# Nanobody mutations against a *Caenispirillum salinarum* nucleotidyl transferase domain

A tryptophan on a β-strand, lying near a short helix and its adjoining loop, was the most distinctive residue of the site. The target was a polymerase nucleotidyl transferase domain-containing protein from *Caenispirillum salinarum*, and the binder was a nanobody. All structures were computer models, and every effect on binding was predicted by evaluating them, without measurement.

Target sequence: MDVVRERQVAARRARAVAAARAIAAEHAALGIETWVFGSLVSGRFGVASDLDLAVRCPHARKYAIESRAQEIAGDIPVEIAYLDELREPWTSRILSEMVDAASLR

Starting nanobody: QVQLQESGGGLVQAGGSLRLSCAASGSISSANIVGWYRQAPGKQREFVAISLSGGPLYAGSVKGRFTISRDNAKNTVYLQMNSLEPEDTAVYYCNVRRGGVGYWGQGTQVTVSA

Predicted starting complex, target first:
């Protein structure tokens, strides 16, 4: 049971990494900067984990980027933190740990 | 592997200015996230300024007074601090994120007297 669960978590993490990279690439084509934080970076990504992304984008584009990111991620929930709207202590935590999607793995 | 060394801290009167420097032992490119954080005694380390490829981001309490800059040829990050206030008293840390890894300096003390 533990071995099967570990393999399921590893496969889910691999999908999350692929999704993060695909989302970041689409955002870059639109001039939107995207980073990854949370359990995907810390190594604690599990079956209930969200794909946590940090972005810097204009307010008018939020709905479109959230909708598209969720399409790419499939059944992995995407949570987006907007860097210009964060408050402490979340701002300092996210900024100090976030990485480019290409740096995952 | 990357070592960061902050300098430029010290004691200054309110209203004064300081320029902090952070020398990195390795190359810094425009794609690297670089920034300054500070920690006052008994408080959590907090964001001050970060240089992103799309432009800098500042904490609200320092916006308009502090300026982050970098000289990639010298592998150095700077923080120009103007109009200093006693509330700016803290240890200031440089942070560089490179290859998915975050590196921190040991900090430089800034003390602003009334």
């Amino acid at each position: 049971m533990d071995v099967v669960r570990e393999r399921q978590v590893a496969a889910r993490r691999a999908r999350a990494v692929a999704a993060a990279r695909a989302i970041a690439a689409e955002h870059a084509a639109l001039g939107i900067e995207t980073w990854v934080f949370g359990s995907l970076v810390s190594g604690r990504f599990g079956v209930a984990s969200d794909l946590d992304l940090a972005v810097r984008c204009p307010h008018a584009r939020k709905y479109a980027i959230e909708s598209r990111a969720q399409e790419i991620a499939g059944d992995i929930p995407v949570e987006i933190a907007y860097l210009d709207e964060l408050r402490e202590p979340w701002t300092s935590r996210i900024l100090s740990e976030m990485v480019d999607a290409a740096s995952l793995r | 592997q990357v070592q960061l060394q902050e300098s430029g801290g010290g004691l200054v009167q309110a209203g004064g200015s300081l320029r902090l420097s952070c020398a990195a032992s390795g190359s810094i490119s425009s794609a690297n996230i670089v920034g300054w954080y500070r920690q006052a005694p008994g408080k959590q380390r907090e964001f001050v300024a970060i240089s992103l490829s799309g432009g800098p981001l500042y904490a609200g309490s320092v916006k308009g007074r502090f300026t982050i800059s970098r000289d990639n040829a010298k592998n150095t990050v700077y923080l120009q601090m103007n109009s200093l206030e006693p509330e700016d008293t803290a240890v200031y840390y440089c942070n560089v994120r490179r290859g998915g890894v975050g590196y921190w300096g040991q900090g430089t003390q800034v003390t602003v007297s009334a």

Numbering is sequential along each chain, without an antibody scheme. Initially, the nanobody's CDR1 and CDR2 met the target's Trp35, and CDR2 also hydrogen-bonded to target Glu33 and Arg56. The framework and CDR3 lay against the target's helix and loop from Thr91 to Met98. Each mutant was made from the best design so far, the incumbent, and compared with it. Mutations always refer to the nanobody.

## Ser53 to Lys

Replacing Ser53 in CDR2 with lysine left predicted binding unchanged. Serine had hydrogen-bonded to target Glu33 through both backbone and side chain, whereas lysine kept only the backbone bond. Its opposite charge brought no evident gain, and the starting design remained the incumbent.

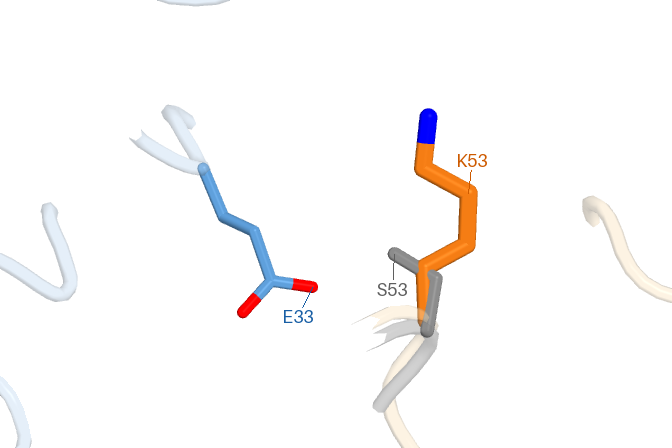
Ser53 to Lys beside target Glu33, with the old side chain gray, the new one orange and target residues blue. Only one of the repeated predictions is pictured each time, with dashes for its possible hydrogen bonds; the description keeps to bonds found in a majority of the models.

## Leu52 to Glu and Gly100 to Leu

Glutamate at CDR2 position 52, together with leucine at CDR3 position 100, was strongly disfavored by the calculation. Leu52 had rested against target Trp35, while Gly100 only grazed target Val99 and Ser103. The mutant could not be placed reliably on the target. A carboxylate is a poor substitute for leucine against an aromatic ring, but neither mutation was tested separately.

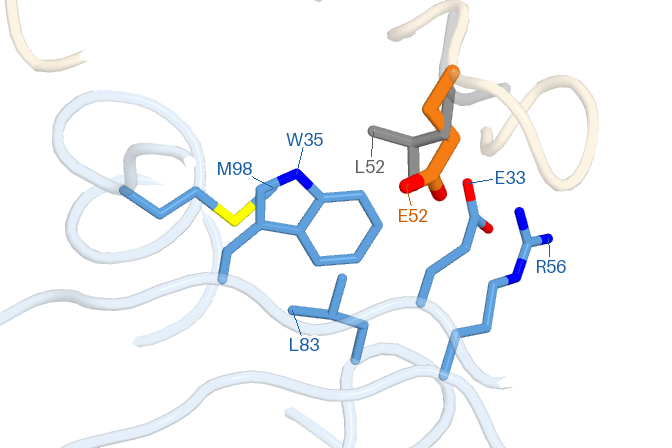
Leu52 to Glu, laid onto the earlier design's pose, with target Glu33, Trp35, Arg56, Leu83 and Met98.

## Gly99 to Asp

With aspartate replacing Gly99 in CDR3, the mutant ranked about level with the incumbent. Both residues made only marginal contact with target Ser103, so the charge probably sat too far out to matter.

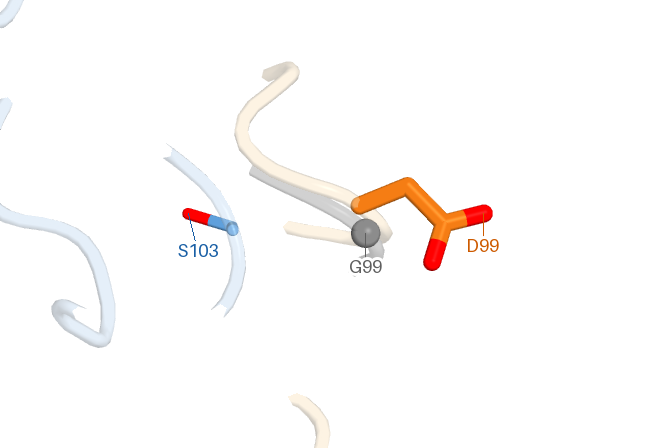
Gly99 to Asp near target Ser103.

## Ala31 to His

Mutating Ala31 in CDR1 to histidine made no appreciable difference to predicted binding. Alanine had brushed target Asp100, and histidine found no stable partner. The backbone bond from nanobody Pro56 to target Arg56 disappeared without evident cost.

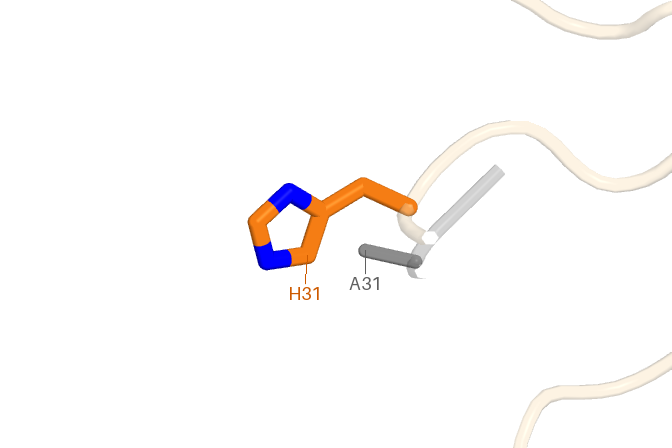
Ala31 to His, with no target residue close enough to be drawn.

## Ile33 to Ala

Shortening Ile33 in CDR1 to alanine improved predicted binding. Isoleucine had packed against target Trp35 and Met98, while alanine made no lasting contact. However, nanobody Asn32 now reached Trp35, Leu52 reached Met98, and the Phe47 backbone bonded to target Glu88, although Pro56 lost its bond to target Arg56. Removing bulk may have let the neighbors settle closer. This mutant became the incumbent.

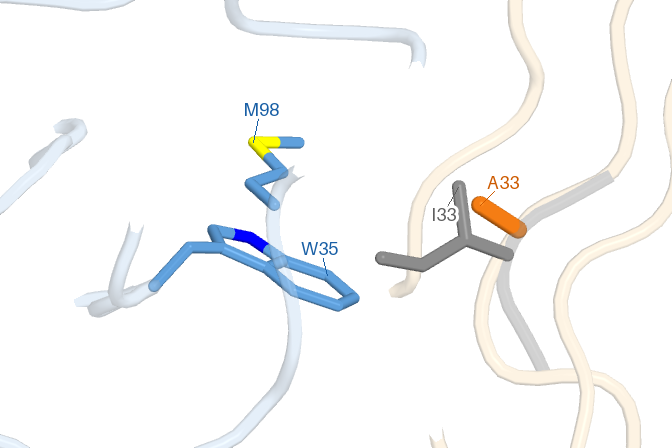
Ile33 to Ala beside target Trp35 and Met98.

## Ser53 to Lys and Pro56 to Asp

Combining Ser53 to Lys with Pro56 to Asp, both in CDR2, reduced predicted binding. Serine's hydrogen bond to target Glu33 dwindled to a glancing contact, and aspartate, like proline, hardly engaged target Arg56. Nanobody Phe47 also lost its bond to target Glu88. Lysine alone had been neutral, which cast suspicion on the aspartate, though that comparison used an earlier incumbent.

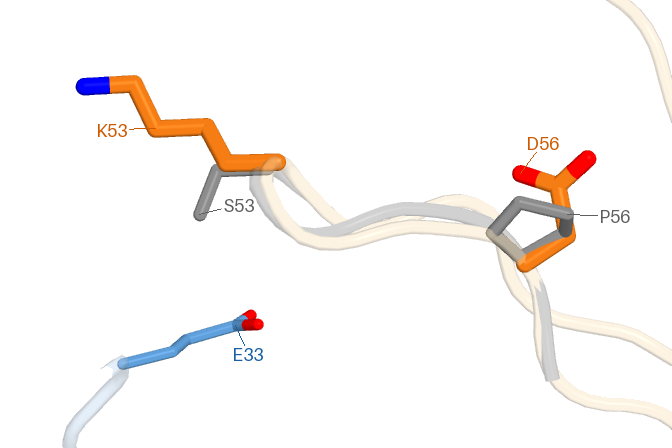
Ser53 to Lys and Pro56 to Asp, shown with target Glu33.

## Leu57 to Phe

Phenylalanine in place of Leu57 in CDR2 ranked far lower. Leucine had packed against target Arg56, and the ring extended that contact to target Leu83, Asp84 and Leu95. Meanwhile, nanobody Leu52 left target Met98 and Phe47 lost its bond to target Glu88. The rigid ring may have won its contacts by displacing the rest of the interface.

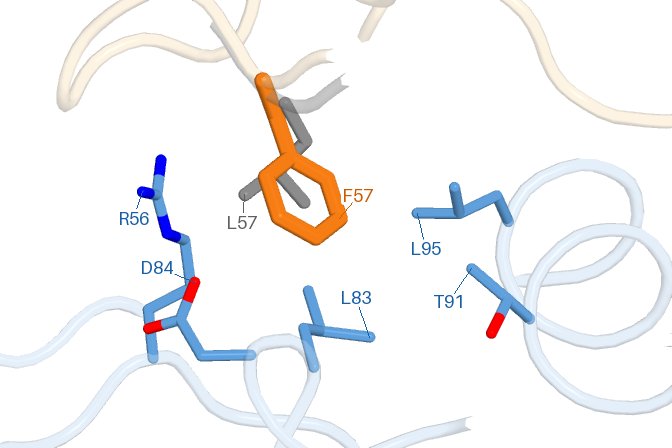
Leu57 to Phe among target Arg56, Leu83, Asp84, Thr91 and Leu95.

## Gly99 to Leu

The calculation neither favored nor disfavored leucine at CDR3 position 99. Like glycine, it merely skimmed target Ser103. Nanobody Glu46 no longer lay near the like-charged target Glu88, but no net benefit followed.

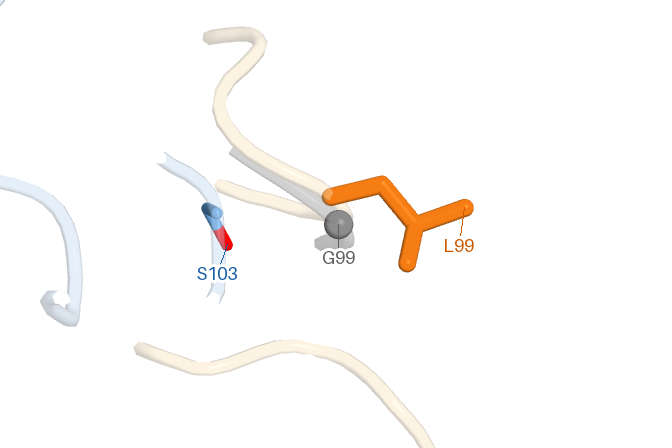
Gly99 to Leu near target Ser103.

## Ala33 to Ile and Pro56 to Ala

Restoring Ile33 in CDR1 while mutating Pro56 in CDR2 to alanine reduced predicted binding. Isoleucine regained target Trp35 and Met98, but nanobody Asn32 lost Trp35, Phe47 lost its bond to target Glu88, and Leu57 shifted from target Arg56 to Leu95. Position 56 stayed peripheral. The result agreed with a preference for a small residue at 33, although Ala56 may have contributed.

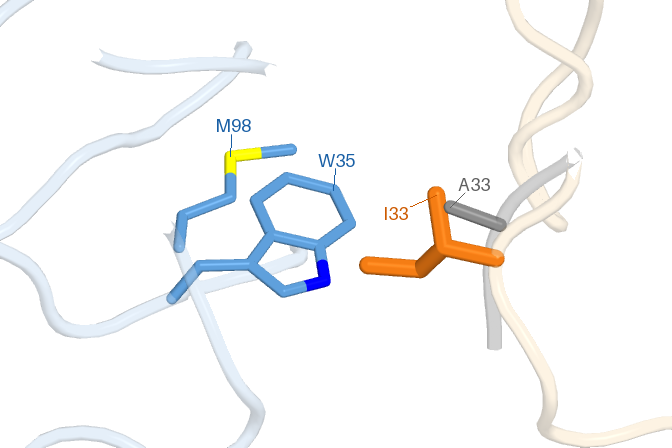
Ala33 to Ile beside target Trp35 and Met98.

## Gly54 to Ala and Gly102 to Ile

The mutant pairing Gly54 to Ala in CDR2 with Gly102 to Ile in CDR3 ranked higher. Ala54 gave up glycine's backbone bond to target Glu33, kept the one to target Arg56, and added packing against that arginine. Ile102 lay against target Glu97 and Val99, where glycine had made no consistent contact.

Elsewhere, nanobody Ala33 reached target Trp35, Asn32 reached target Asp100, and Tyr37 moved its hydrogen bond from the backbone of target Ser96 to that of Leu95. Nanobody Glu46 and Phe47 both disengaged from target Glu88. Either added side chain could plausibly have helped by covering more surface, and both were carried forward in the new incumbent.

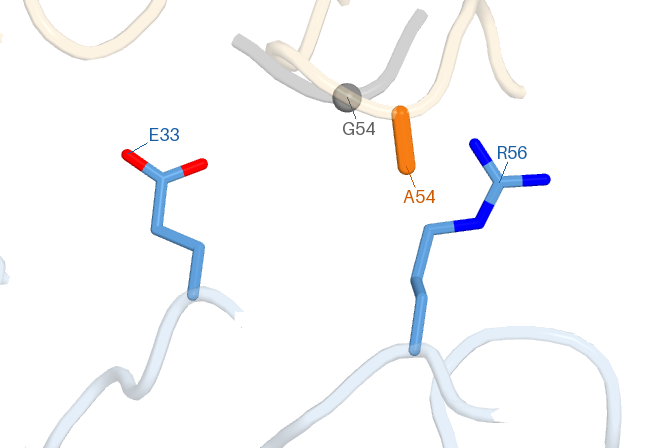
Gly54 to Ala beside target Glu33 and Arg56.

## Pro56 to Asn and Ile102 to Val

Asparagine at CDR2 position 56 and valine at CDR3 position 102 were jointly disfavored by the calculation. Asparagine remained at the fringe of target Arg56, while the shorter valine only brushed target Glu97, Val99 and their neighbors. Nanobody Arg97 and Trp104 gained contact with target Ser96, and Leu57 lost target Leu83. Looser packing at 102 was a plausible cause, but was not isolated.

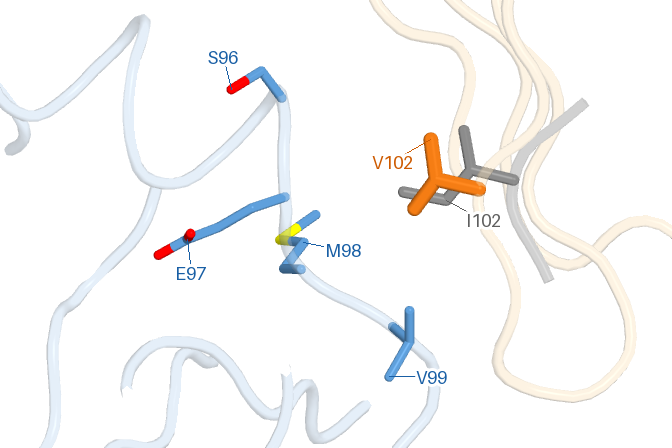
Ile102 to Val beside target Ser96, Glu97, Met98 and Val99.

## Arg97 to Lys

Predicted binding improved when Arg97 in CDR3 became lysine. Arginine had packed against target Trp35 and bonded to the backbone of target Leu95 and Met98. Lysine kept those bonds, added the backbone of target Ser96, and packed against Met98 instead. Its compact ammonium group may have fitted better among the carbonyls at the helix end.

Nanobody Ser53 gained a backbone bond to target Glu33 and Trp104 packed against target Ser96, while Asn32 lost its packing and Ala54 its bond to target Arg56. This mutant became the incumbent.

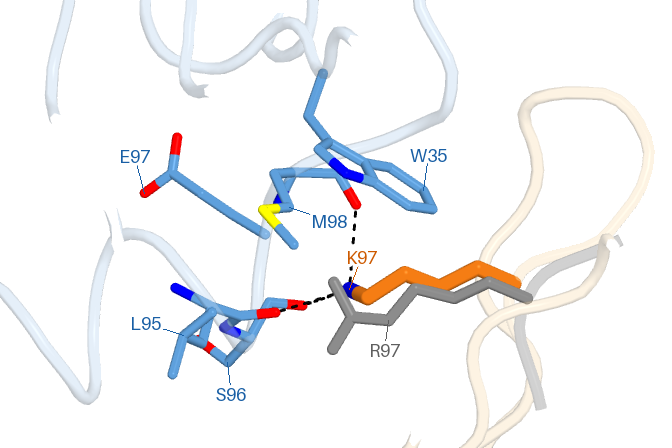
Arg97 to Lys with target Trp35, Leu95, Ser96, Glu97 and Met98.

## Gly99 to Val

Valine at CDR3 position 99 ranked lower than glycine. Contact with target Ser103 remained slight, and nanobody Ala54 gained a backbone bond to target Glu33, so the contacts did not explain the loss. Since aspartate and leucine had been tolerated in earlier incumbents, β-branching may have strained the loop.

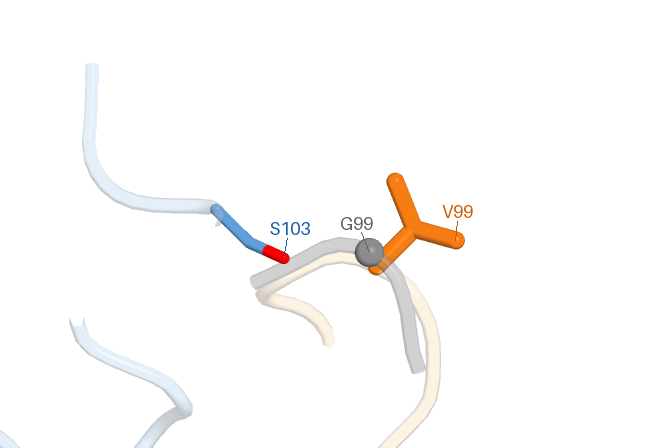
Gly99 to Val near target Ser103.

## Ser53 to Asn and Leu57 to Met

Mutating Ser53 to asparagine and Leu57 to methionine in CDR2 left predicted binding essentially unchanged. Asparagine reproduced serine's hydrogen bonds and packing with target Glu33. Methionine kept target Arg56 and reached Leu83, while nanobody Asn32 regained target Trp35 and Asp100. Both replacements seemed to preserve the chemistry of their positions, but neither was retained.

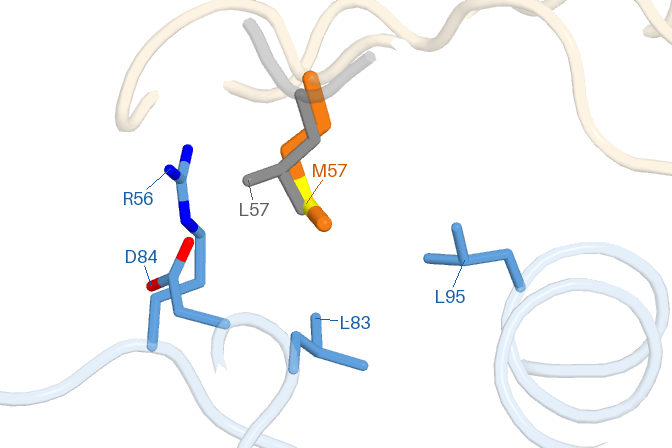
Leu57 to Met among target Arg56, Leu83, Asp84 and Leu95.

## Leu57 to Phe

Introduced into the current incumbent, phenylalanine at CDR2 position 57 reduced predicted binding. The ring added target Asp84 and Leu95 to leucine's contact with target Arg56. Nanobody Ala54 gained a bond to target Glu33, but Ile50 lost Leu95 and Gly55 lost its bond to Arg56. As before, the ring appeared to disturb other contacts, which the flexible methionine had not.

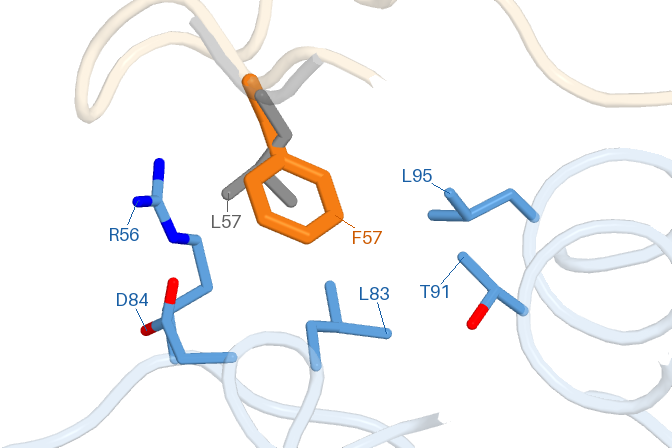
Leu57 to Phe with target Arg56, Leu83, Asp84, Thr91 and Leu95.

## Ile50 to Thr

The mutant with threonine for Ile50 in CDR2 ranked about the same as the incumbent. Packing against target Leu95 faded, and nanobody Lys97 lost its bond to target Ser96. Nanobody Asn32 regained target Trp35 and Asp100, and the Pro56 backbone bonded to target Arg56, perhaps in compensation. Ile50 was kept.

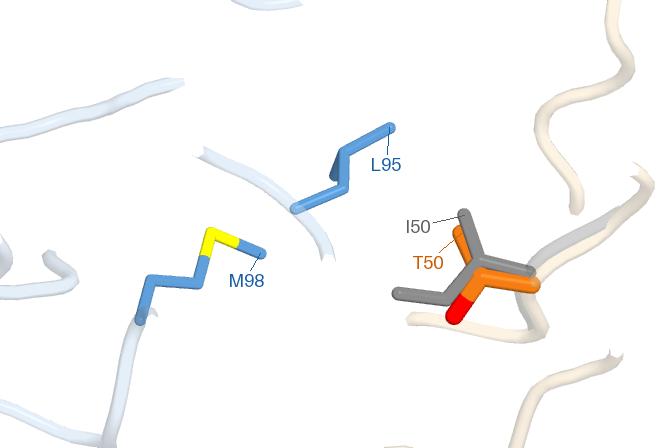
Ile50 to Thr beside target Leu95 and Met98.

## Pro56 to Gln and Lys97 to Met

Predicted binding fell sharply with glutamine at CDR2 position 56 and methionine at CDR3 position 97. No dependable bound arrangement emerged. Proline had scarcely met target Arg56, whereas lysine had donated hydrogen bonds to the backbone of target Leu95, Ser96 and Met98. Methionine's side chain cannot do this, making it the likelier cause, though it was not tested alone.

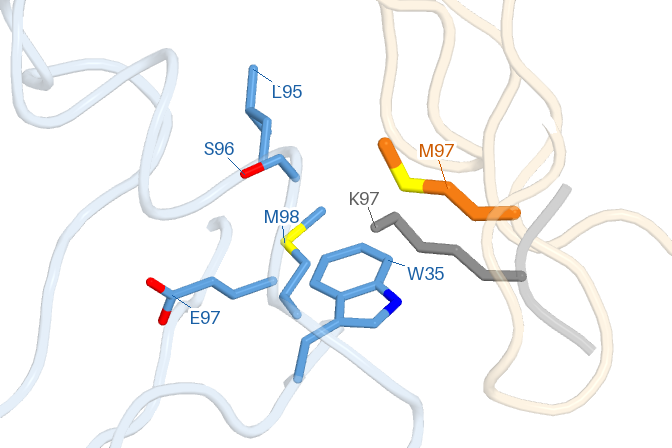
Lys97 to Met with target Trp35, Leu95, Ser96, Glu97 and Met98.

## Leu52 to Tyr

The calculation strongly disfavored tyrosine in place of Leu52 in CDR2. Tyrosine still packed against target Trp35 but exchanged target Arg56 for Leu83. Nanobody Ser53 lost its backbone bond to target Glu33, and both Gly55 and Leu57 lost their hold on Arg56. The larger ring probably pushed CDR2 out of position.

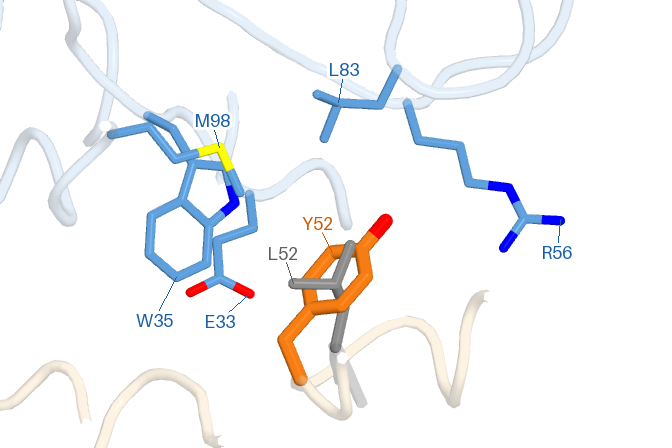
Leu52 to Tyr among target Glu33, Trp35, Arg56, Leu83 and Met98.

## Pro56 to Ser

With serine replacing Pro56 in CDR2, predicted binding was unchanged. Neither residue made more than slight contact with target Arg56, whose bond to the nanobody backbone moved from Gly55 to Ala54. Proline thus appeared dispensable, but the incumbent stood.

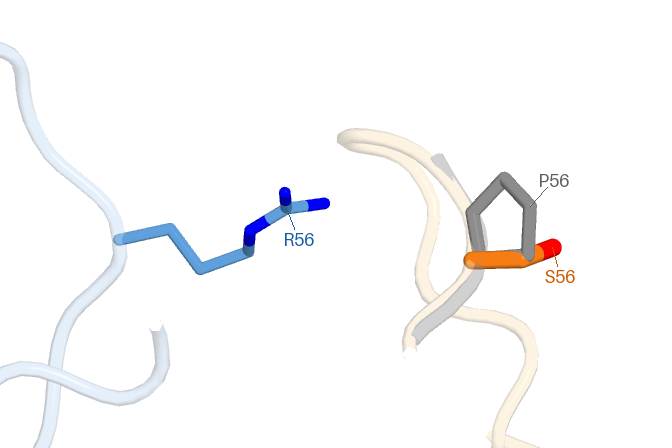
Pro56 to Ser near target Arg56.

## The final design and what the target favored

The best design carried Ile33 to Ala, Gly54 to Ala, Arg97 to Lys and Gly102 to Ile. It ranked far higher than the starting nanobody, and its interface was modelled with confidence.

Final nanobody: QVQLQESGGGLVQAGGSLRLSCAASGSISSANAVGWYRQAPGKQREFVAISLSAGPLYAGSVKGRFTISRDNAKNTVYLQMNSLEPEDTAVYYCNVKRGGVIYWGQGTQVTVSA

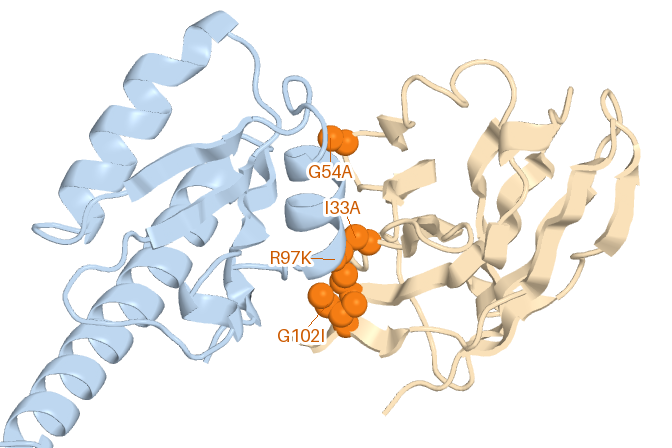
The final complex, with the target pale blue, the nanobody pale orange and the side chains that differ from the start as orange spheres.

Along the target's helix and loop, the predictions favored a hydrogen-bond donor at nanobody position 97, with lysine above arginine, facing the backbone of Leu95, Ser96 and Met98. The framework aromatics Tyr37, Phe47 and Trp104 covered the helix, although they were never varied. Isoleucine at 102 suited target Glu97 and Val99, with the reservation that it was introduced alongside Ala54.

Around target Trp35, the predictions favored a small residue at nanobody position 33 and leucine at 52. Serine or asparagine at 53 supplied hydrogen bonds to target Glu33, while the Gly55 backbone and a flexible, nonaromatic side chain at 57 held target Arg56. Nanobody positions 31, 50 and 56 each tolerated a substitution without benefit.

The calculations argued against aromatic rings at 52 and 57 and valine at 99 and, on the weaker evidence of paired mutations, against a charge at 52, a shorter side chain at 102 or loss of the donor at 97. Overall, they favored side chains that fitted without displacing their neighbors over those that simply touched more of the target.